The target is a bacterial VapC family toxin from a type II toxin-antitoxin system.

Target sequence: MFLLDTNICIFLIKKKNQILIDKINKNYNKGIFISTLTLAELEFGIQNSEQKEKNRISLIEFLTIFDVLPFEERDTQAFGIIKADLRKSGNLISSIDALLAAQAISRNLIFITNNTKEFKRVKNLIFEDWSQ

Starting minibinder sequence: MTVEEYLEELYEVVETEGKEKALLEGIGLYFEILVQFGKDSEELKEFKKEFKKILRENGIPVILSKEQIKEALAQ

Computed backbone of the complex, before any changes:
Amino acid sequence: MFLLDTNICIFLIKKKNQILIDKINKNYNKGIFISTLTLAELEFGIQNSEQKEKNRISLIEFLTIFDVLPFEERDTQAFGIIKADLRKSGNLISSIDALLAAQAISRNLIFITNNTKEFKRVKNLIFEDWSQ
Amino acid sequence: MTVEEYLEELYEVVETEGKEKALLEGIGLYFEILVQFGKDSEELKEFKKEFKKILRENGIPVILSKEQIKEALAQ
């Protein structure tokens, strides 16, 4: 089962990157989740947009297909471990990215991202780049 | 319309019109149910559950390219 990062969701909403689209369609039966953290970022993007109604409709269409996975108390221990480890190694990863990584680790999900340079720093995270 | 009647409509499209049209019809029906029953309704939850099951069981692509959408609508 898979967890999508926010940038991957944006590419899919915009229907950009045929390689990514093909990977989503091939793997849909294996379970693909979107975090409530990503949903919060997408909601901010709508409010910051000049095309709020159009972007609202696009988000609703996107969420019809995928399950939303709440970030919960059970994910917080993994976040603490990740942040402590990254601090020791000179952390540059953002808090939201660390929370997403924590959720993926806590729930035994493969994290789908195009930002492999940053996420390779997270110990025990299994991730793949479906955009290439 | 009832959720059952919406699902019957979707099943007919799956049988008669092809995978791309079935996806687009299912999304359209989702919006109709949303307008009729509301975002928190049991009707919308049940339709979404059955719609995803239909997509999975019939091998229907869940994301179409812009080109695929244009082709499906032109038929």

All structures and binding effects described here are computed predictions, not laboratory measurements.

## Step 1: L64Y/I69E

In the binder, loop residue Leu64 grazes the target's Lys15, while Ile69 in helix 4 rests against it. With L64Y/I69E, predicted binding is reduced. Glu69 forms a salt bridge with Lys15, but Tyr64 only brushes that lysine and the target's Ile21. The charge pair may not repay the lost nonpolar packing, though the two changes cannot be judged separately. The starting design remains the current lead.

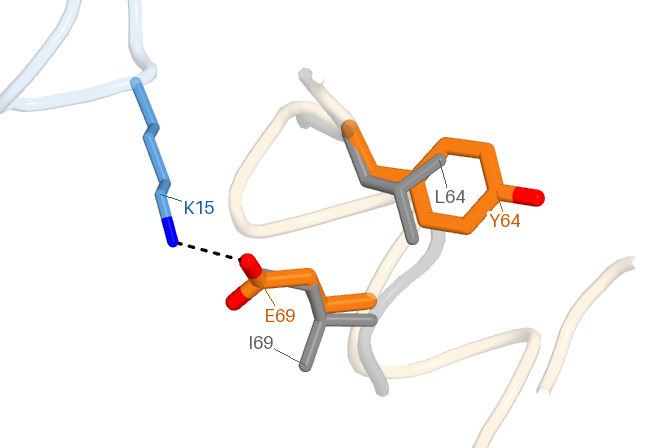
L64Y/I69E near target Lys15, with old side chains in gray, new ones in orange and target residues in blue. These views use one predicted model apiece and draw its polar contacts as dashes; the text follows the consensus of the predictions, so the two can differ.

## Step 2: K52M

Lys52, in binder helix 3, makes a salt bridge with the target's Asp67. The K52M variant comes out behind in the prediction and is set aside. Met52 lies against target Ile65, and binder Lys48 takes over the pairing with Asp67. Position 52 probably benefits from a polar tip, which methionine lacks.

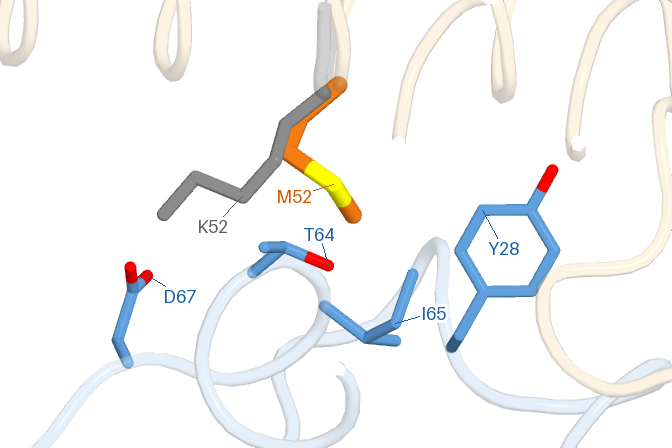
K52M with target Tyr28, Thr64, Ile65 and Asp67.

## Step 3: L34H

Leu34 in binder helix 2 only just reaches the target's Ile60. L34H leaves predicted binding essentially unchanged and is not kept. Histidine meets Ile60 more fully, while binder Phe31 trades contact with target Glu61 for Ile57. Contacts seem to be redistributed with no net benefit.

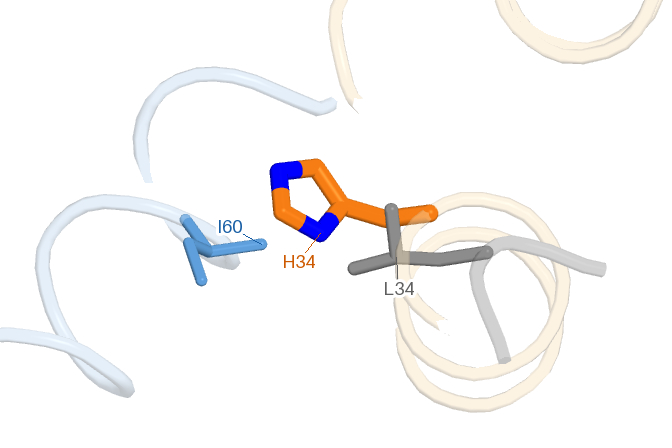
L34H beside target Ile60.

## Step 4: P61L

Pro61 sits in the binder loop between helices 3 and 4, against the target's Asn25. Computed binding goes down sharply with P61L, and the change is dropped. The variant cannot be placed reliably on the target, so there are no new contacts to interpret. Proline restricts the backbone, and it may hold the neighboring Val62 and Ile63 in position for their backbone hydrogen bonds to Asn25.

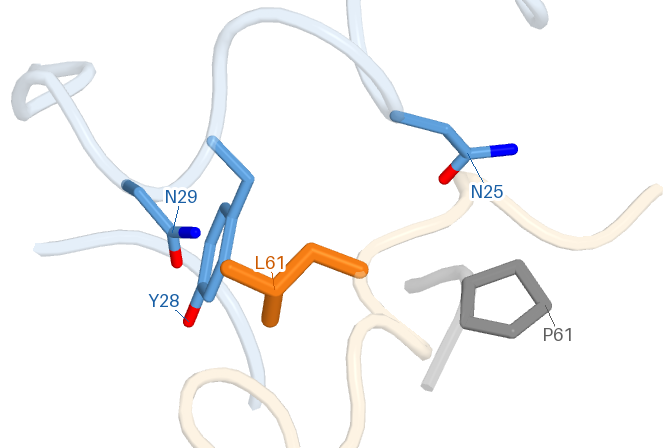
P61L laid onto the earlier design's pose, with target Asn25, Tyr28 and Asn29.

## Step 5: F51L

Phe51 in binder helix 3 presses against the target's Thr64. The F51L variant is expected to be a much weaker binder, so phenylalanine stays. No dependable arrangement of the complex emerges. Leucine is also hydrophobic, which suggests that the ring's size and shape matter, either for covering Thr64 or for supporting the binder's own fold.

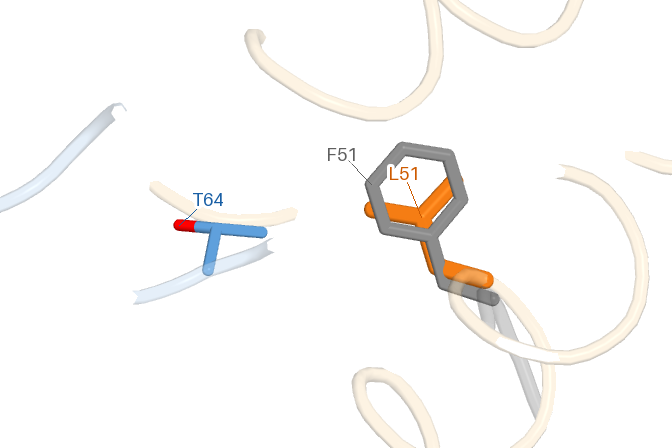
F51L superimposed on the earlier design's pose, beside target Thr64.

## Step 6: P61A/I63L

Both changes fall in the binder loop. Pro61 touches the target's Asn25, while Ile63 nestles among target Ile21, Ile65 and Phe66 and hydrogen-bonds to Asn25 through its backbone. P61A/I63L is expected to hurt and is not carried forward. Its binding geometry is uncertain. A looser loop or a poorer fit of leucine's branching could be responsible, and this step cannot distinguish them.

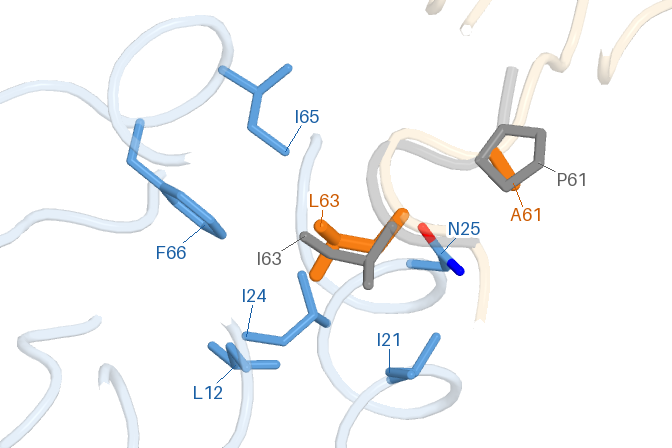
P61A/I63L with target Leu12, Ile21, Ile24, Asn25, Ile65 and Phe66.

## Step 7: K52Q

K52Q replaces the binder lysine that pairs with target Asp67 with a neutral amide. Predicted binding is improved, and this variant becomes the current lead. Gln52 hydrogen-bonds to Asp67 and to the backbone of target Thr64 and Ile65, and also leans on Ile65. Binder Ile27 and Phe51 gain contact with Ile65, and binder Leu34 settles against target Ile60. The likely advantage is a shorter polar side chain that satisfies backbone groups while letting the helices sit close.

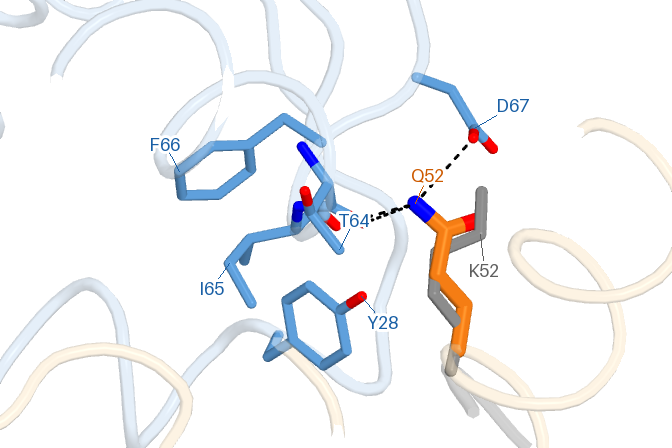
K52Q with target Tyr28, Thr64, Ile65, Phe66 and Asp67.

## Step 8: F31M

In the current lead, Phe31 of helix 2 spans the target's Ile57, Ile60 and Glu61. F31M comes out about level in the prediction and is not adopted. Met31 retains only Ile60, and the binder also loses Phe51's contact with target Ile65 and Gln52's hydrogen bond to target Asp67. The aromatic ring apparently contributes less than its broad footprint suggests.

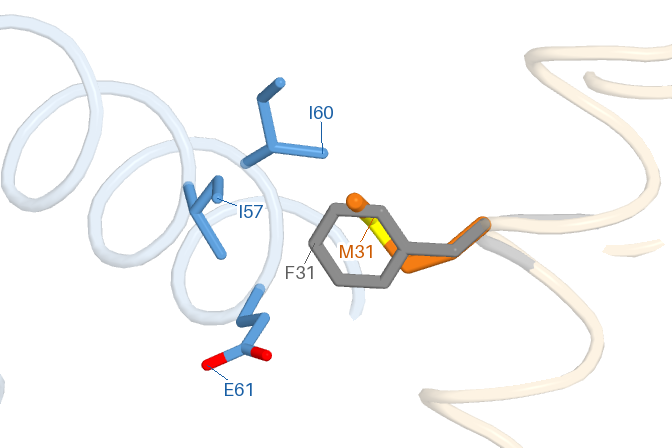
F31M facing target Ile57, Ile60 and Glu61.

## Step 9: P61E

Binder Pro61 now makes only glancing contact with the target's Asn25. P61E greatly reduces predicted binding and is discarded. As with the other variants lacking this proline, the binder's placement is unreliable. That pattern points to a role in shaping the loop: a residue can matter even when it hardly meets the target.

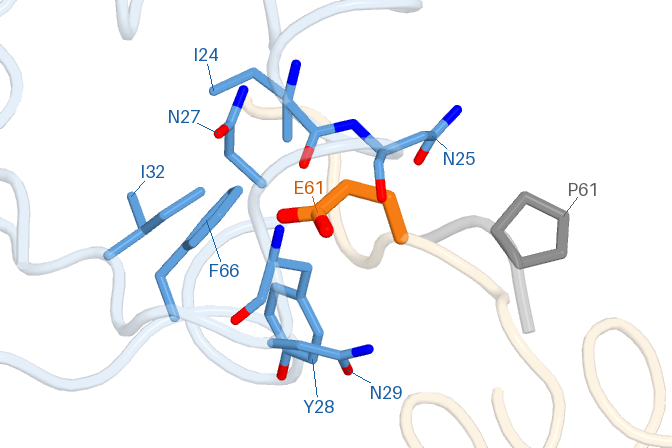
P61E laid onto the earlier design's pose, with nearby target residues including Asn25, Tyr28 and Asn29.

## Step 10: K48L

Lys48 in binder helix 3 lies along the target's Thr64 and hydrogen-bonds to the backbone of target Leu63 and Phe66. With K48L, computed binding goes down, so the current lead stands. Leucine still touches Thr64 but cannot donate those bonds, and binder Ile27, Tyr30 and Leu34 lose packing against target Ile65 or Ile60. Lysine's amino group probably anchors the binder at the end of the target helix, where backbone carbonyls are typically exposed.

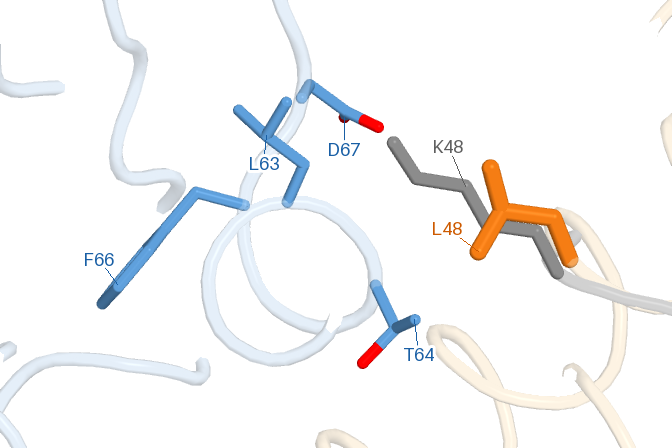
K48L with target Leu63, Thr64, Phe66 and Asp67.

## Step 11: K48F

K48F puts an aromatic ring in place of the same binder lysine, which bonds to the backbone of target Leu63 and Phe66. This variant falls far behind in the prediction and is rejected. Phe48 keeps only the contact with target Thr64, while binder Ile27 parts from target Glu61 and Ile65, and binder Tyr30 from target Ile60. A rigid, bulky ring may compound the missing hydrogen bonds by disturbing how helix 2 sits.

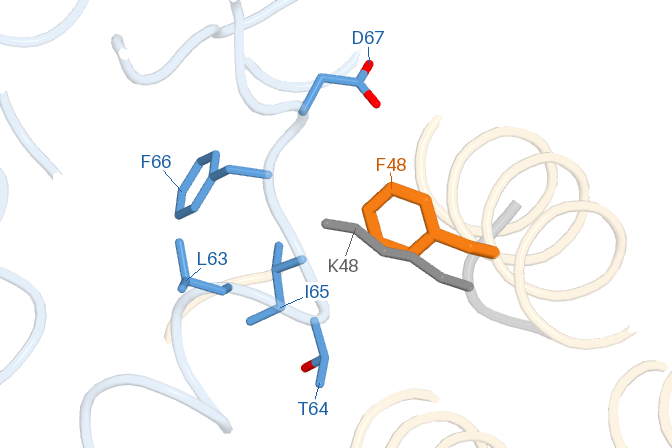
K48F with target residues Leu63 through Asp67.

## Step 12: Q52R

Binder Gln52 hydrogen-bonds to the target's Asp67 and to the backbone at Thr64 and Ile65. Q52R is expected to give a weaker binder, and glutamine is retained. Arginine forms a salt bridge with Asp67, bonds to the target backbone at Leu63, Thr64 and Phe66, and stretches along Ile65 to Asp67. However, binder Lys48 loses its bond to Leu63, and binder Ile27 and Leu34 lose packing. The longer side chain may compete with Lys48, gaining contacts at its neighbors' expense.

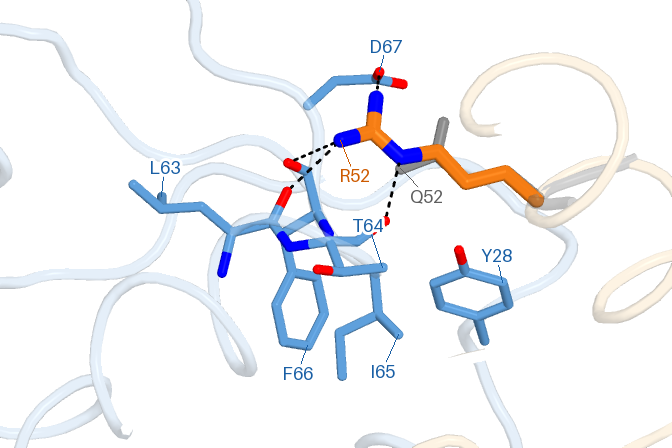
Q52R with target Tyr28 and Leu63 through Asp67.

## Step 13: V35A/F47Y

Neither Val35 in binder helix 2 nor Phe47 in helix 3 touches the target consistently. V35A/F47Y comes out ahead in the prediction and joins K52Q in the current lead. The new residues make no lasting target contact either, and binder Ile27 and Phe51 lose touch with target Ile65, so the contacts do not explain the gain. An effect on the binder's own helix packing is possible, but neither change can be credited alone.

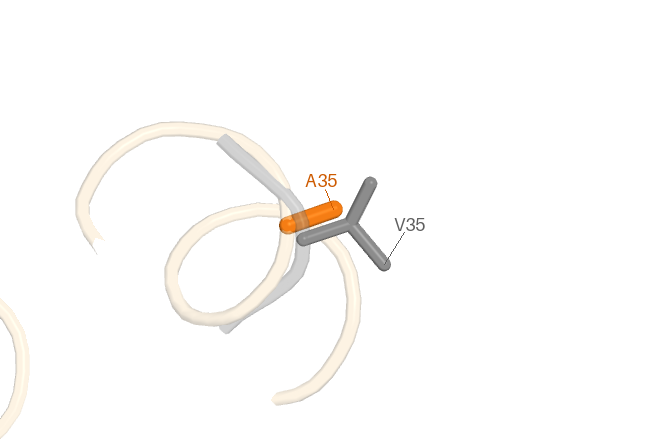
V35A, with no target residue close enough to be drawn.

## Step 14: F31K

F31K introduces a positive charge where binder Phe31 covers the target's Ile57, Ile60 and Glu61. Computed binding goes up, making this variant the current lead. Lys31 gives up the isoleucines but runs alongside Glu61 and forms a salt bridge with it. Since methionine here is about equal to phenylalanine in the prediction, complementing the acidic side chain seems more useful than hydrophobic coverage.

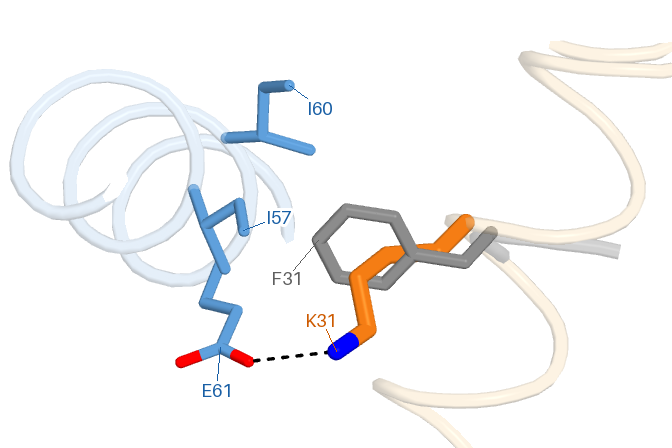
F31K facing target Ile57, Ile60 and Glu61.

## Step 15: V13I/K66E

Val13 in binder helix 1 has no persistent contact with the target, while Lys66 in helix 4 lies against target Lys15. Predicted binding is about the same with V13I/K66E, and neither change is kept. Ile13 stays out of the interface, and Glu66 touches Lys15 without forming a salt bridge. Placing opposite charges near each other does not guarantee that they pair.

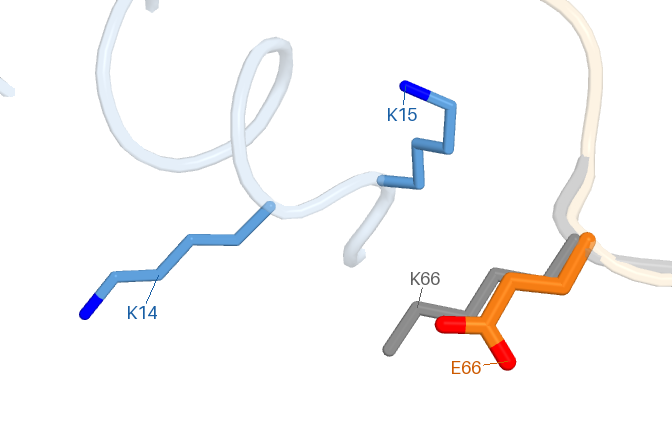
K66E near target Lys14 and Lys15.

## Step 16: I63M

In the binder loop, Ile63 contacts the target's Ile21 and Phe66, with a backbone hydrogen bond to Asn25. I63M makes little difference to computed binding, so isoleucine stays. Methionine preserves these interactions and also reaches target Leu12 and Ile24. The cost of ordering a more flexible side chain may cancel the extra packing.

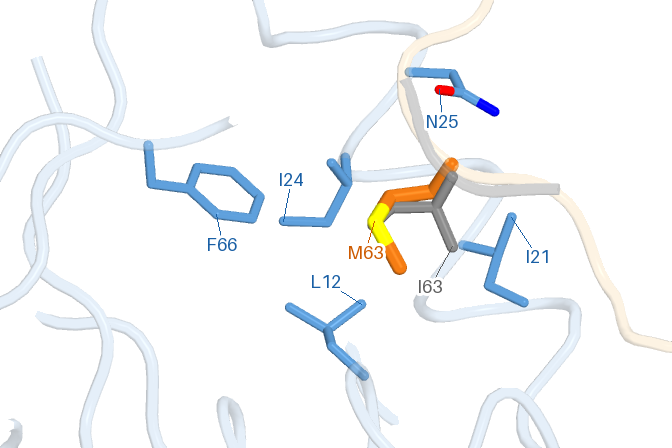
I63M among target Leu12, Ile21, Ile24, Asn25 and Phe66.

## The final design and what the target favors

The best design is the one from step 14. It carries F31K/V35A/F47Y/K52Q and is expected to be a much stronger binder than the starting design, with a confidently modelled interface.

Final sequence: MTVEEYLEELYEVVETEGKEKALLEGIGLYKEILAQFGKDSEELKEYKKEFQKILRENGIPVILSKEQIKEALAQ

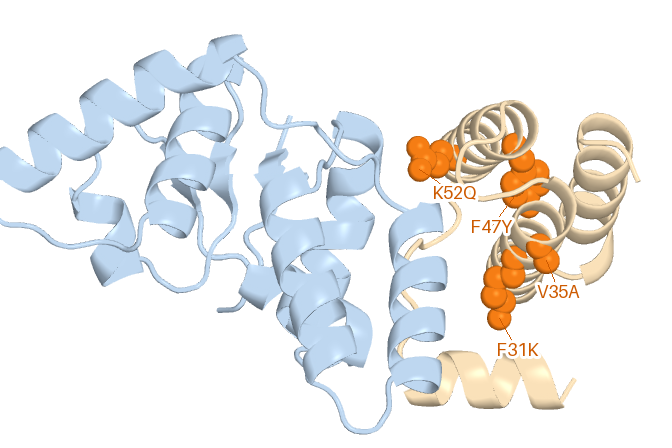
The final complex, with the target in pale blue, the binder in pale orange and side chains that differ from the start as orange spheres.

The predictions favor hydrogen-bond donors of suitable length facing the target's Leu63 to Asp67 stretch: lysine at binder position 48 and glutamine at 52. They also favor lysine at 31, opposite target Glu61, and the binder's Ala35 and Tyr47 taken together, for reasons that remain unclear.

Packing surrounds these polar contacts. Binder Ile27, Tyr30, Leu34 and the aromatic Phe51 cover the target helix from Ile60 to Ile65, while binder Leu55 and Arg56 meet target Tyr28. In the binder loop, Val62 and Ile63 offer hydrophobic side chains and backbone hydrogen bonds to target Asn25, probably held in shape by Pro61. Position 34 tolerates histidine and position 63 tolerates methionine, without predicted gain.

The predictions argue against replacing Pro61, shrinking Phe51 to leucine, putting hydrophobic residues at 48 or 52, or lengthening Gln52 to arginine. A new salt bridge or a larger footprint is best judged by what happens to the interactions around it.